# Varying a minibinder against a flavoprotein-like C-terminal domain

The binder covers a surface made mostly of loops, rich in aromatic and methionine side chains and bordered by helices. This surface belongs to a fumarate reductase/succinate dehydrogenase flavoprotein-like C-terminal domain-containing protein from a Deltaproteobacteria bacterium.

Target sequence: MLQQRLQKIMDEYVGGVGTWYMTSKYMLEEGFYYLGLLKEDSYHMCAENLHELLRAWENFHRILAGEAHARHIHFREETRYPGYYYRGDFLAIDDENWKCFVNSTYDKETGEWNVFKREYHQLIP

Starting minibinder, 67 residues: GRHFTWKGRRVLLLPLGPRKFLVVVQLDPRIKTPFTEADAREAARRVRRDLGDDDLEIQVIEMPPPN

Here is the predicted structure of the unmutated complex.
């Protein structure tokens, strides 16, 4: 089932309960490969009724959301939110480079992600 | 996959690269004896032996249990 495969990929390569929310660039890049295979499989699902169509649409968007999460963690080379995830290859907070928001866009036609920094404005000291 | 128990503590092995690993030792408040630097070196030796590569780059850390 695609959803169970997604959960296993996310736990093993991106971080989850079974991996103590720990990942690394090395593991994330392995994860991108498996997420890509899963996304391809979800794109070829057949639907014979409206219920199956809605479920196929939900599966694709869950996979895409998981990939977005992984791509953000991959881009941000620090551990800023202990308890939510750890970059084992970058265990410290890095305010010099990463005191900023990270945003992304996904181009469905090309399959390309664009991940980028967005300025963090401190409105109150 | 990459979990084991060592001296009563849960341990996670995290690849950082093909020959580089982080060994993460979970703190257990039920264990009164401290996890020492000598214990860390022994854990690293265990990982090198288990993986068959005496030259692996290994870092060892302690981690509190997740919330």
């Amino acid at each position: 089932m695609l959803q169970q495969r997604l959960q296993k990929i996310m736990d093993e390569y991106v971080g989850g309960v079974g991996t103590w929310y720990m990942t690394s660039k090395y593991m994330l890049e392995e994860g991108f490969y498996y997420l890509g295979l899963l996304k391809e499989d979800s794109y070829h699902m057949c639907a014979e009724n409206l219920h199956e169509l809605l479920r196929a649409w939900e599966n694709f968007h869950r996979i895409l959301a998981g990939e977005a999460h992984a791509r953000h963690i991959h881009f941000r080379e620090e551990t800023r939110y202990p308890g939510y995830y750890y970059r084992g290859d970058f265990l410290a907070i890095d305010d010099e480079n990463w005191k900023c928001f990270v945003n992304s866009t996904y181009d469905k036609e090309t399959g390309e992600w664009n991940v980028f920094k967005r300025e963090y404005h401190q409105l109150i000291p | 996959g990459r979990h084991f128990t060592w001296k009563g503590r849960r341990v996670l092995l995290l690849p950082l690269g093909p020959r580089k690993f982080l060994v993460v030792v979970q703190l257990d408040p039920r264990i009164k004896t401290p996890f020492t630097e000598a214990d860390a070196r022994e854990a690293a030796r265990r990982v090198r032996r288990d993986l068959g590569d005496d030259d692996l780059e290994i870092q060892v850390i302690e981690m509190p249990p997740p919330n």

The binder's strands lie across two target loops, one carrying Gly18 through Ser24, the other Tyr86, Gly88, Asp89 and Leu91. Target helices contribute Glu12, Tyr26 and Met27. All structures and binding changes here are computational predictions, not observations. Each variant is built on the best design so far, the incumbent, and compared with it.

## L14N

Binder Leu14, in strand 2, rests against target Met22, Thr23 and Gly88. The predicted annotation for L14N is affinity-neutral. Asn14 retains only Met22, and binder Arg2 loses its salt bridge to target Glu12. The site appears to tolerate a polar side chain, but the incumbent stays.

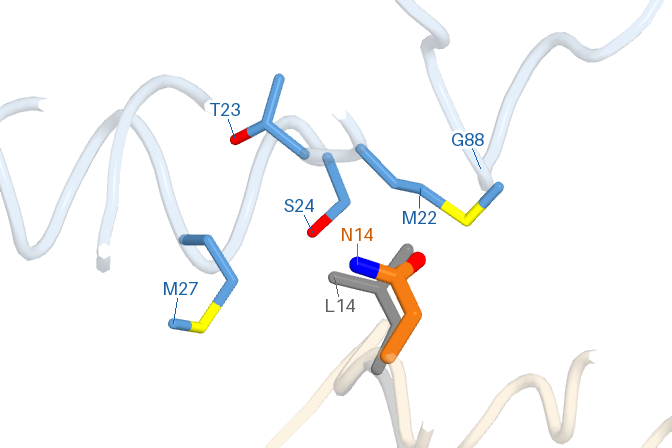
L14N, with the old side chain gray, the new one orange, and target Met22, Thr23, Ser24, Met27 and Gly88 blue. Throughout, dashed lines are the polar contacts of just the one model drawn; the discussion ignores those that don't recur across predictions.

## R2K

Binder Arg2, in a loop, pairs with target Glu12. Assessed against the target, R2K shows no predicted change in affinity. Lys2 makes no lasting contact, suggesting that the salt bridge contributes little. Arginine is retained.

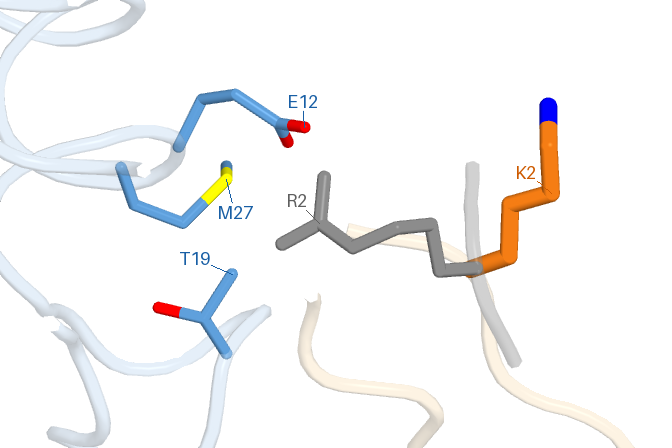
R2K with target Glu12, Thr19 and Met27.

## R10E+L16Y

In binder strand 2, Arg10 lies against target Trp20 and Leu16 against target Asp89. With R10E+L16Y, the model expects a poorer binder than the incumbent. Glu10 still meets Trp20, while Tyr16 leaves Asp89 and only grazes target Ser24 and Tyr26. Either the charge reversal or the bulky ring could be responsible, and both are dropped.

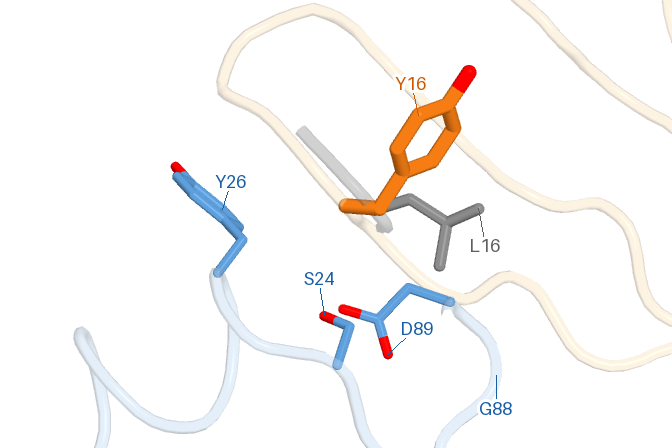
The L16Y change with target Ser24, Tyr26, Gly88 and Asp89.

## L16R

Binder Leu16, the neighbor of target Asp89, now changes alone. Predicted affinity following L16R turns out lower. Arg16 touches Asp89 and hydrogen-bonds to the target's Gly88 backbone, but forms no salt bridge. That bond may not repay the cost of stripping water from a charged group, so leucine stays.

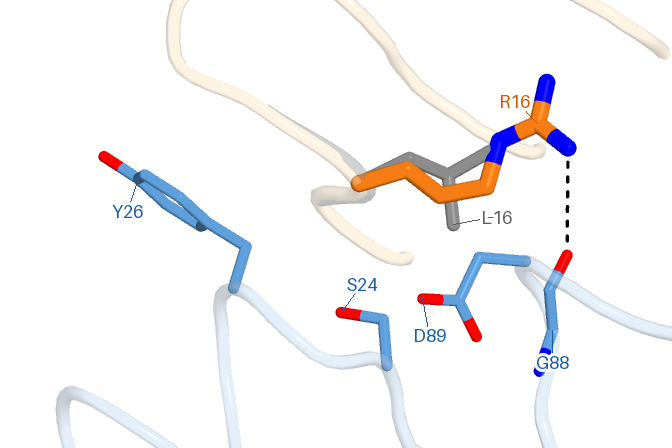
L16R with target Ser24, Tyr26, Gly88 and Asp89.

## P15F+P66F

Binder Pro15, in strand 2, hydrogen-bonds through its backbone to target Ser24 and nestles against Tyr26 and Met27. Binder Pro66, in the tail, touches target Tyr21. Applied together, P15F+P66F yield a looser binder in the model. Phe15 preserves its contacts, and Phe66 adds target Trp20 and Tyr86. The contacts do not explain the loss, though both replacements sacrifice proline's rigidity. Neither is kept.

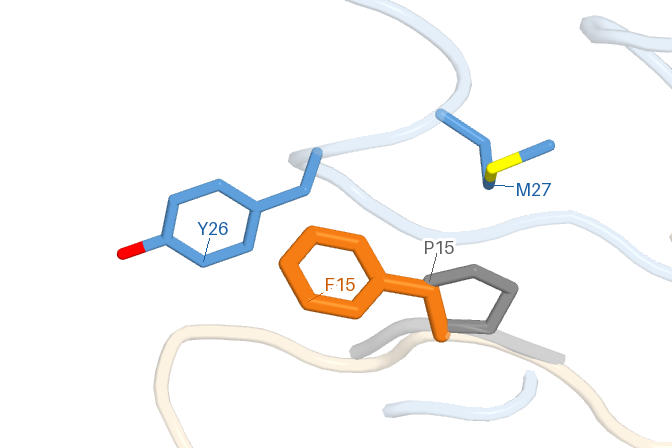
The P15F change with target Tyr26 and Met27.

## H3K

Binder His3, in strand 1, hydrogen-bonds to the target's Gly18 backbone and leans on Trp20. The predicted annotation for H3K is affinity-enhancing. Lys3 keeps the hydrogen bond but gives up Trp20. A flexible, positively charged donor may suit this loop's backbone carbonyls better than a ring does. H3K becomes the incumbent.

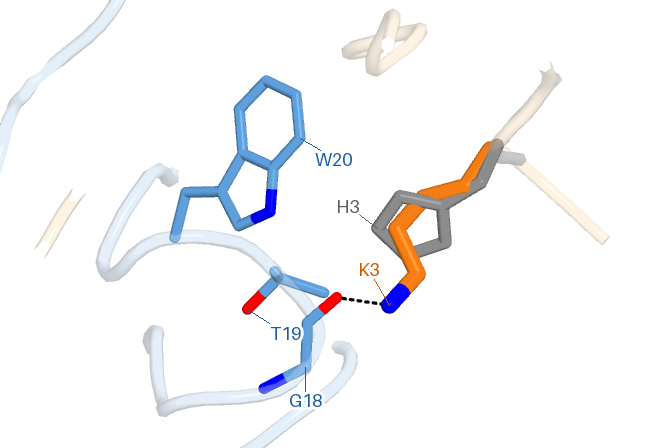
H3K with target Gly18, Thr19 and Trp20.

## L27K+P65V

Binder loop residues Leu27 and Pro65 have no persistent contact with the target. Variant L27K+P65V shows a computed gain in affinity. Val65 reaches target Trp20, while Lys27 stays clear of the interface. Binder Lys3 now packs against target Gly18, but binder Leu16 and Ile61 lose contact with target Gly88 and Leu91, respectively. Better coverage of Trp20 or a more polar binder surface could help, though the effects are not separated. Both changes carry forward.

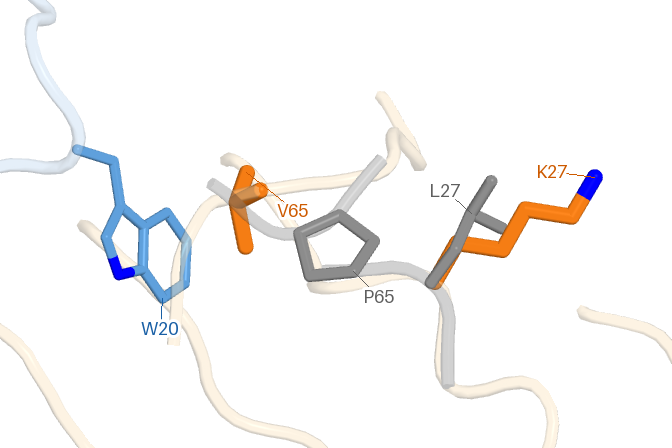
L27K+P65V with target Trp20.

## R10K

Binder Arg10 lies along the indole ring of target Trp20. With R10K, the binder is predicted to be on par with the incumbent. Lys10 holds the same contact, so either long, positive side chain seems adequate. Arginine remains.

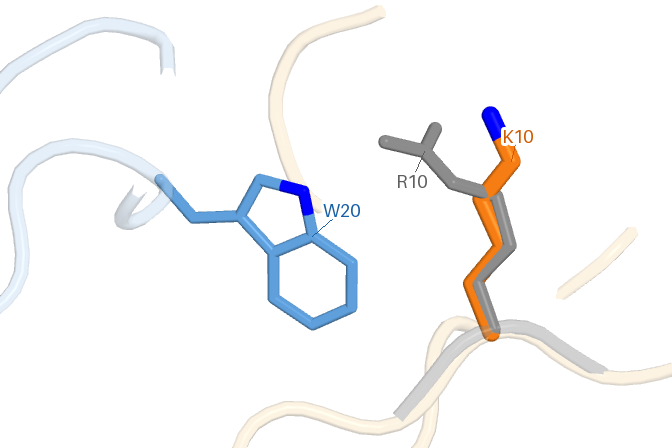
R10K with target Trp20.

## L16F

Binder Leu16 sits against target Asp89. Modelled affinity following L16F turns out far lower. Phe16 touches target Ser24, Gly88 and Asp89, but nearby packing shifts: binder Leu12 loses target Met22, and binder Leu14 exchanges target Thr23 for Met27. The ring probably disturbs how strand 2 is seated, and the change is dropped.

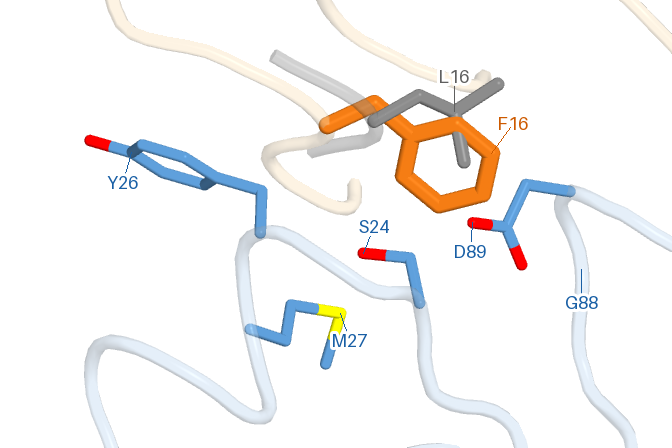
L16F with target Ser24, Tyr26, Met27, Gly88 and Asp89.

## R41A+V65P

Binder Arg41, in the helix, makes no stable target contact, whereas binder Val65 touches target Trp20. R41A+V65P yields a binder computed to be equivalent to the incumbent. Neither new residue engages the target, and binder Lys3 stops packing against target Gly18. Val65's contact therefore looks dispensable, unless R41A masks its loss. The incumbent stands.

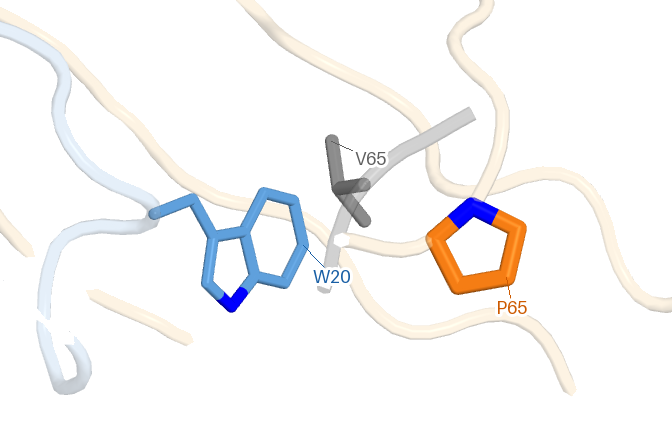
The V65P change with target Trp20.

## L16Y+P18A

Binder Leu16 contacts target Asp89, and binder Pro18, in the following loop, contacts target Tyr26. The predicted annotation for L16Y+P18A is strongly affinity-reducing. The model finds no reliable bound arrangement, so new contacts cannot be assigned. Trouble from a ring at position 16 would fit the earlier variants, but losing proline may also loosen the loop. Both changes are discarded.

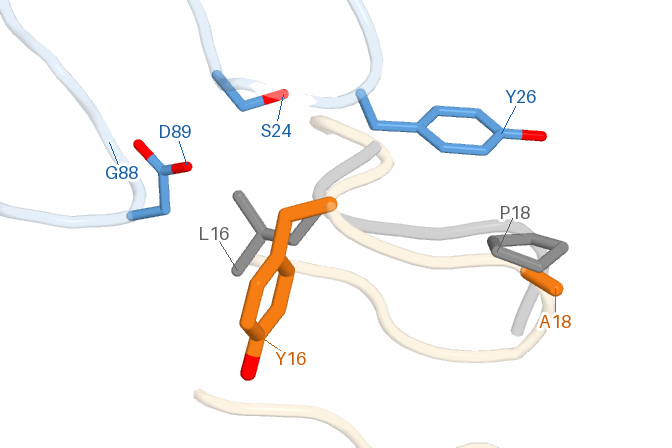
L16Y+P18A with target Ser24, Tyr26, Gly88 and Asp89.

## P15V

Binder Pro15 links to target Ser24 through its backbone and fits against Tyr26 and Met27. Variant P15V shows a predicted loss in affinity. Val15 keeps all these contacts, as phenylalanine did. Proline's compact shape or its restraint on the backbone may be what matters, and it stays.

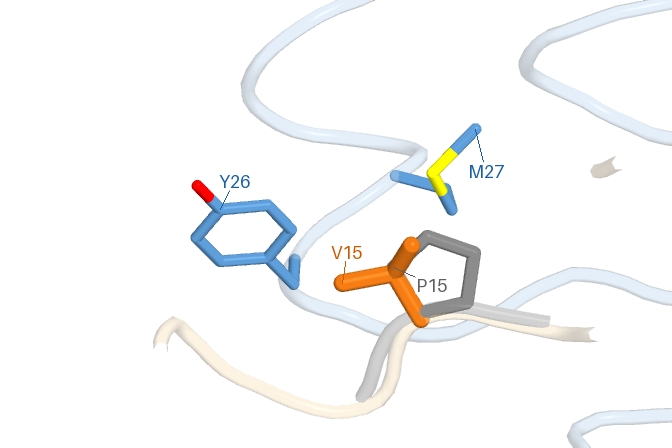
P15V with target Tyr26 and Met27.

## L22K

Binder Leu22, in strand 3, rests on target Gly88. With L22K, the model expects a better binder than the incumbent. Lys22 hydrogen-bonds to the Gly88 backbone, plausibly satisfying a polar group that leucine could only cover. Binder Lys3 moves its hydrogen bond from target Gly18 to Val17, binder Leu14 gains target Ser24, and binder Met63 gains target Leu91. L22K joins the incumbent.

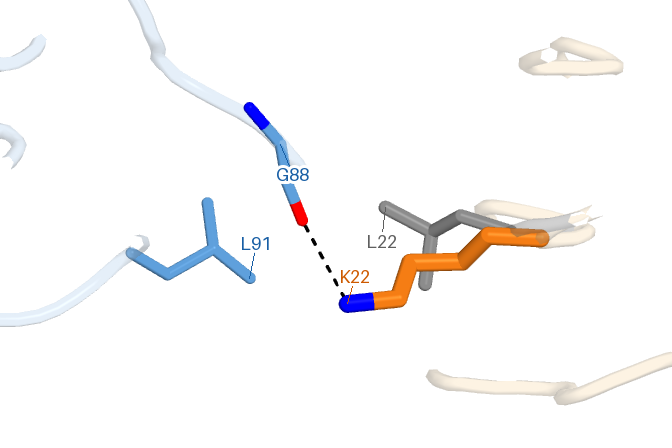
L22K with target Gly88 and Leu91.

## M63L

Binder Met63, in strand 4, spans target Met22, Tyr86 and Leu91. Predicted affinity following M63L turns out unchanged. Leu63 retains only Leu91, while binder Val65 picks up Tyr86, perhaps compensating for leucine's shorter reach. Methionine is kept.

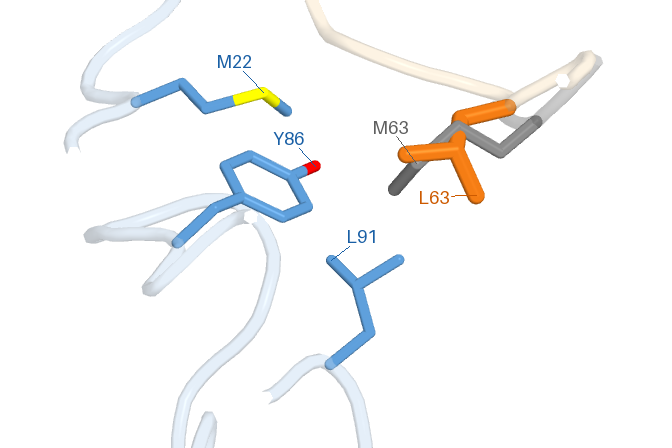
M63L with target Met22, Tyr86 and Leu91.

## M63L+P64N

Next to binder Met63 and its patch of target Met22, Tyr86 and Leu91, binder Pro64 just brushes Tyr86. M63L+P64N yields a binder modelled as equivalent to the incumbent. Leu63 now contacts only Tyr86, which binder Val65 also reaches, and Asn64 remains marginal. This end of the binder seems to accept several packing arrangements. The incumbent is unchanged.

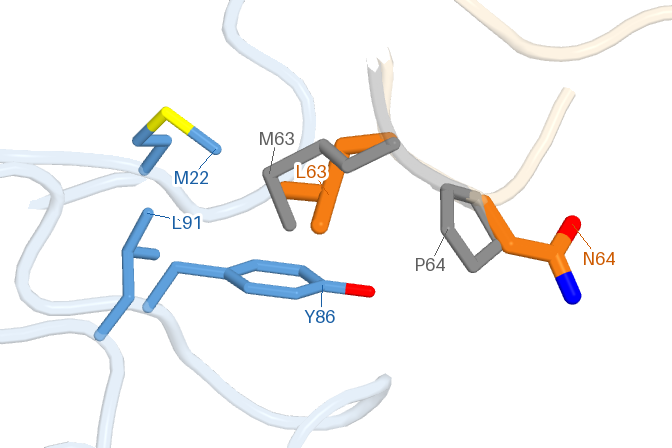
M63L+P64N with target Met22, Tyr86 and Leu91.

## L12F

Binder Leu12, in strand 2, fits among target Thr19, Trp20 and Met22. The predicted annotation for L12F is affinity-reducing. Phe12 touches the same residues, but binder Lys3 loses its hydrogen bond to target Val17. The larger ring may crowd the target loop, so leucine stays.

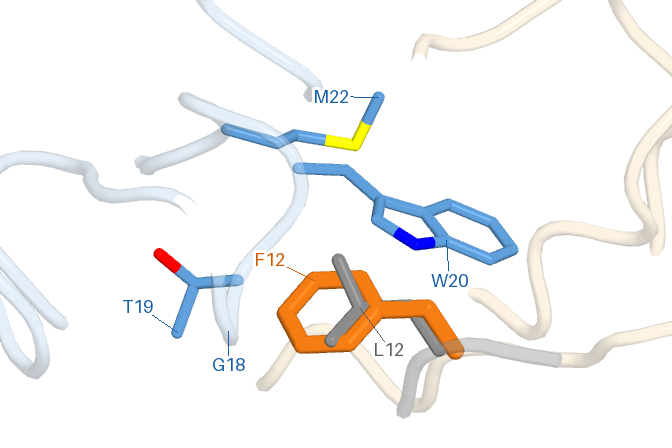
L12F with target Gly18, Thr19, Trp20 and Met22.

## The resulting design

The best design carries H3K+L22K+L27K+P65V. It is predicted to bind far better than the start, with a confidently modelled interface.

Final sequence: GRKFTWKGRRVLLLPLGPRKFKVVVQKDPRIKTPFTEADAREAARRVRRDLGDDDLEIQVIEMPVPN

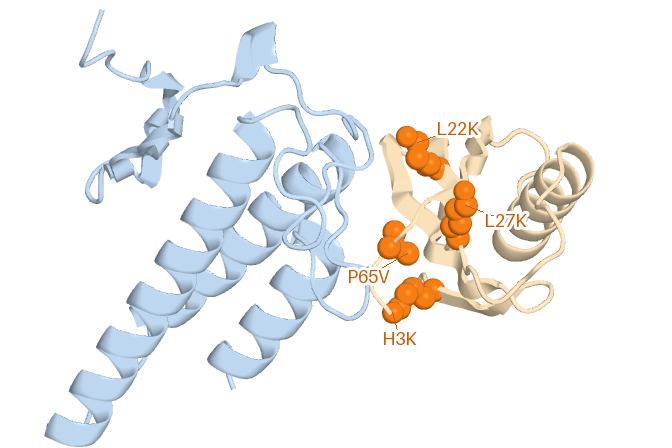
The whole final complex, with the target pale blue, the binder pale orange, and side chains that differ from the start as orange spheres.

## What this target wants

The predictions favor a nonpolar core of modest side chains. Binder Leu12, Leu14, Val24 and Met63 gather around target Met22, while binder Arg10, Leu12, Val24 and Gln26 cover target Trp20. Binder Pro15 and Pro18 meet target Tyr26, and binder Pro66 touches target Tyr21 and Tyr86. Around this core, the model prefers lysines at binder positions 3 and 22, where they hydrogen-bond to the target backbone at Val17 and Gly88. Lys27 and Val65 are supported only as a pair.

The predictions disfavor phenylalanine at binder position 12, replacing Pro15, and aromatic rings or arginine in place of Leu16. Binder positions 2, 14, 63 and 64 tolerate the changes tried, and position 10 accepts lysine. On this surface, the model favors well-placed backbone hydrogen bonds and a snug fit over extra bulk, even when a larger side chain touches more of the target.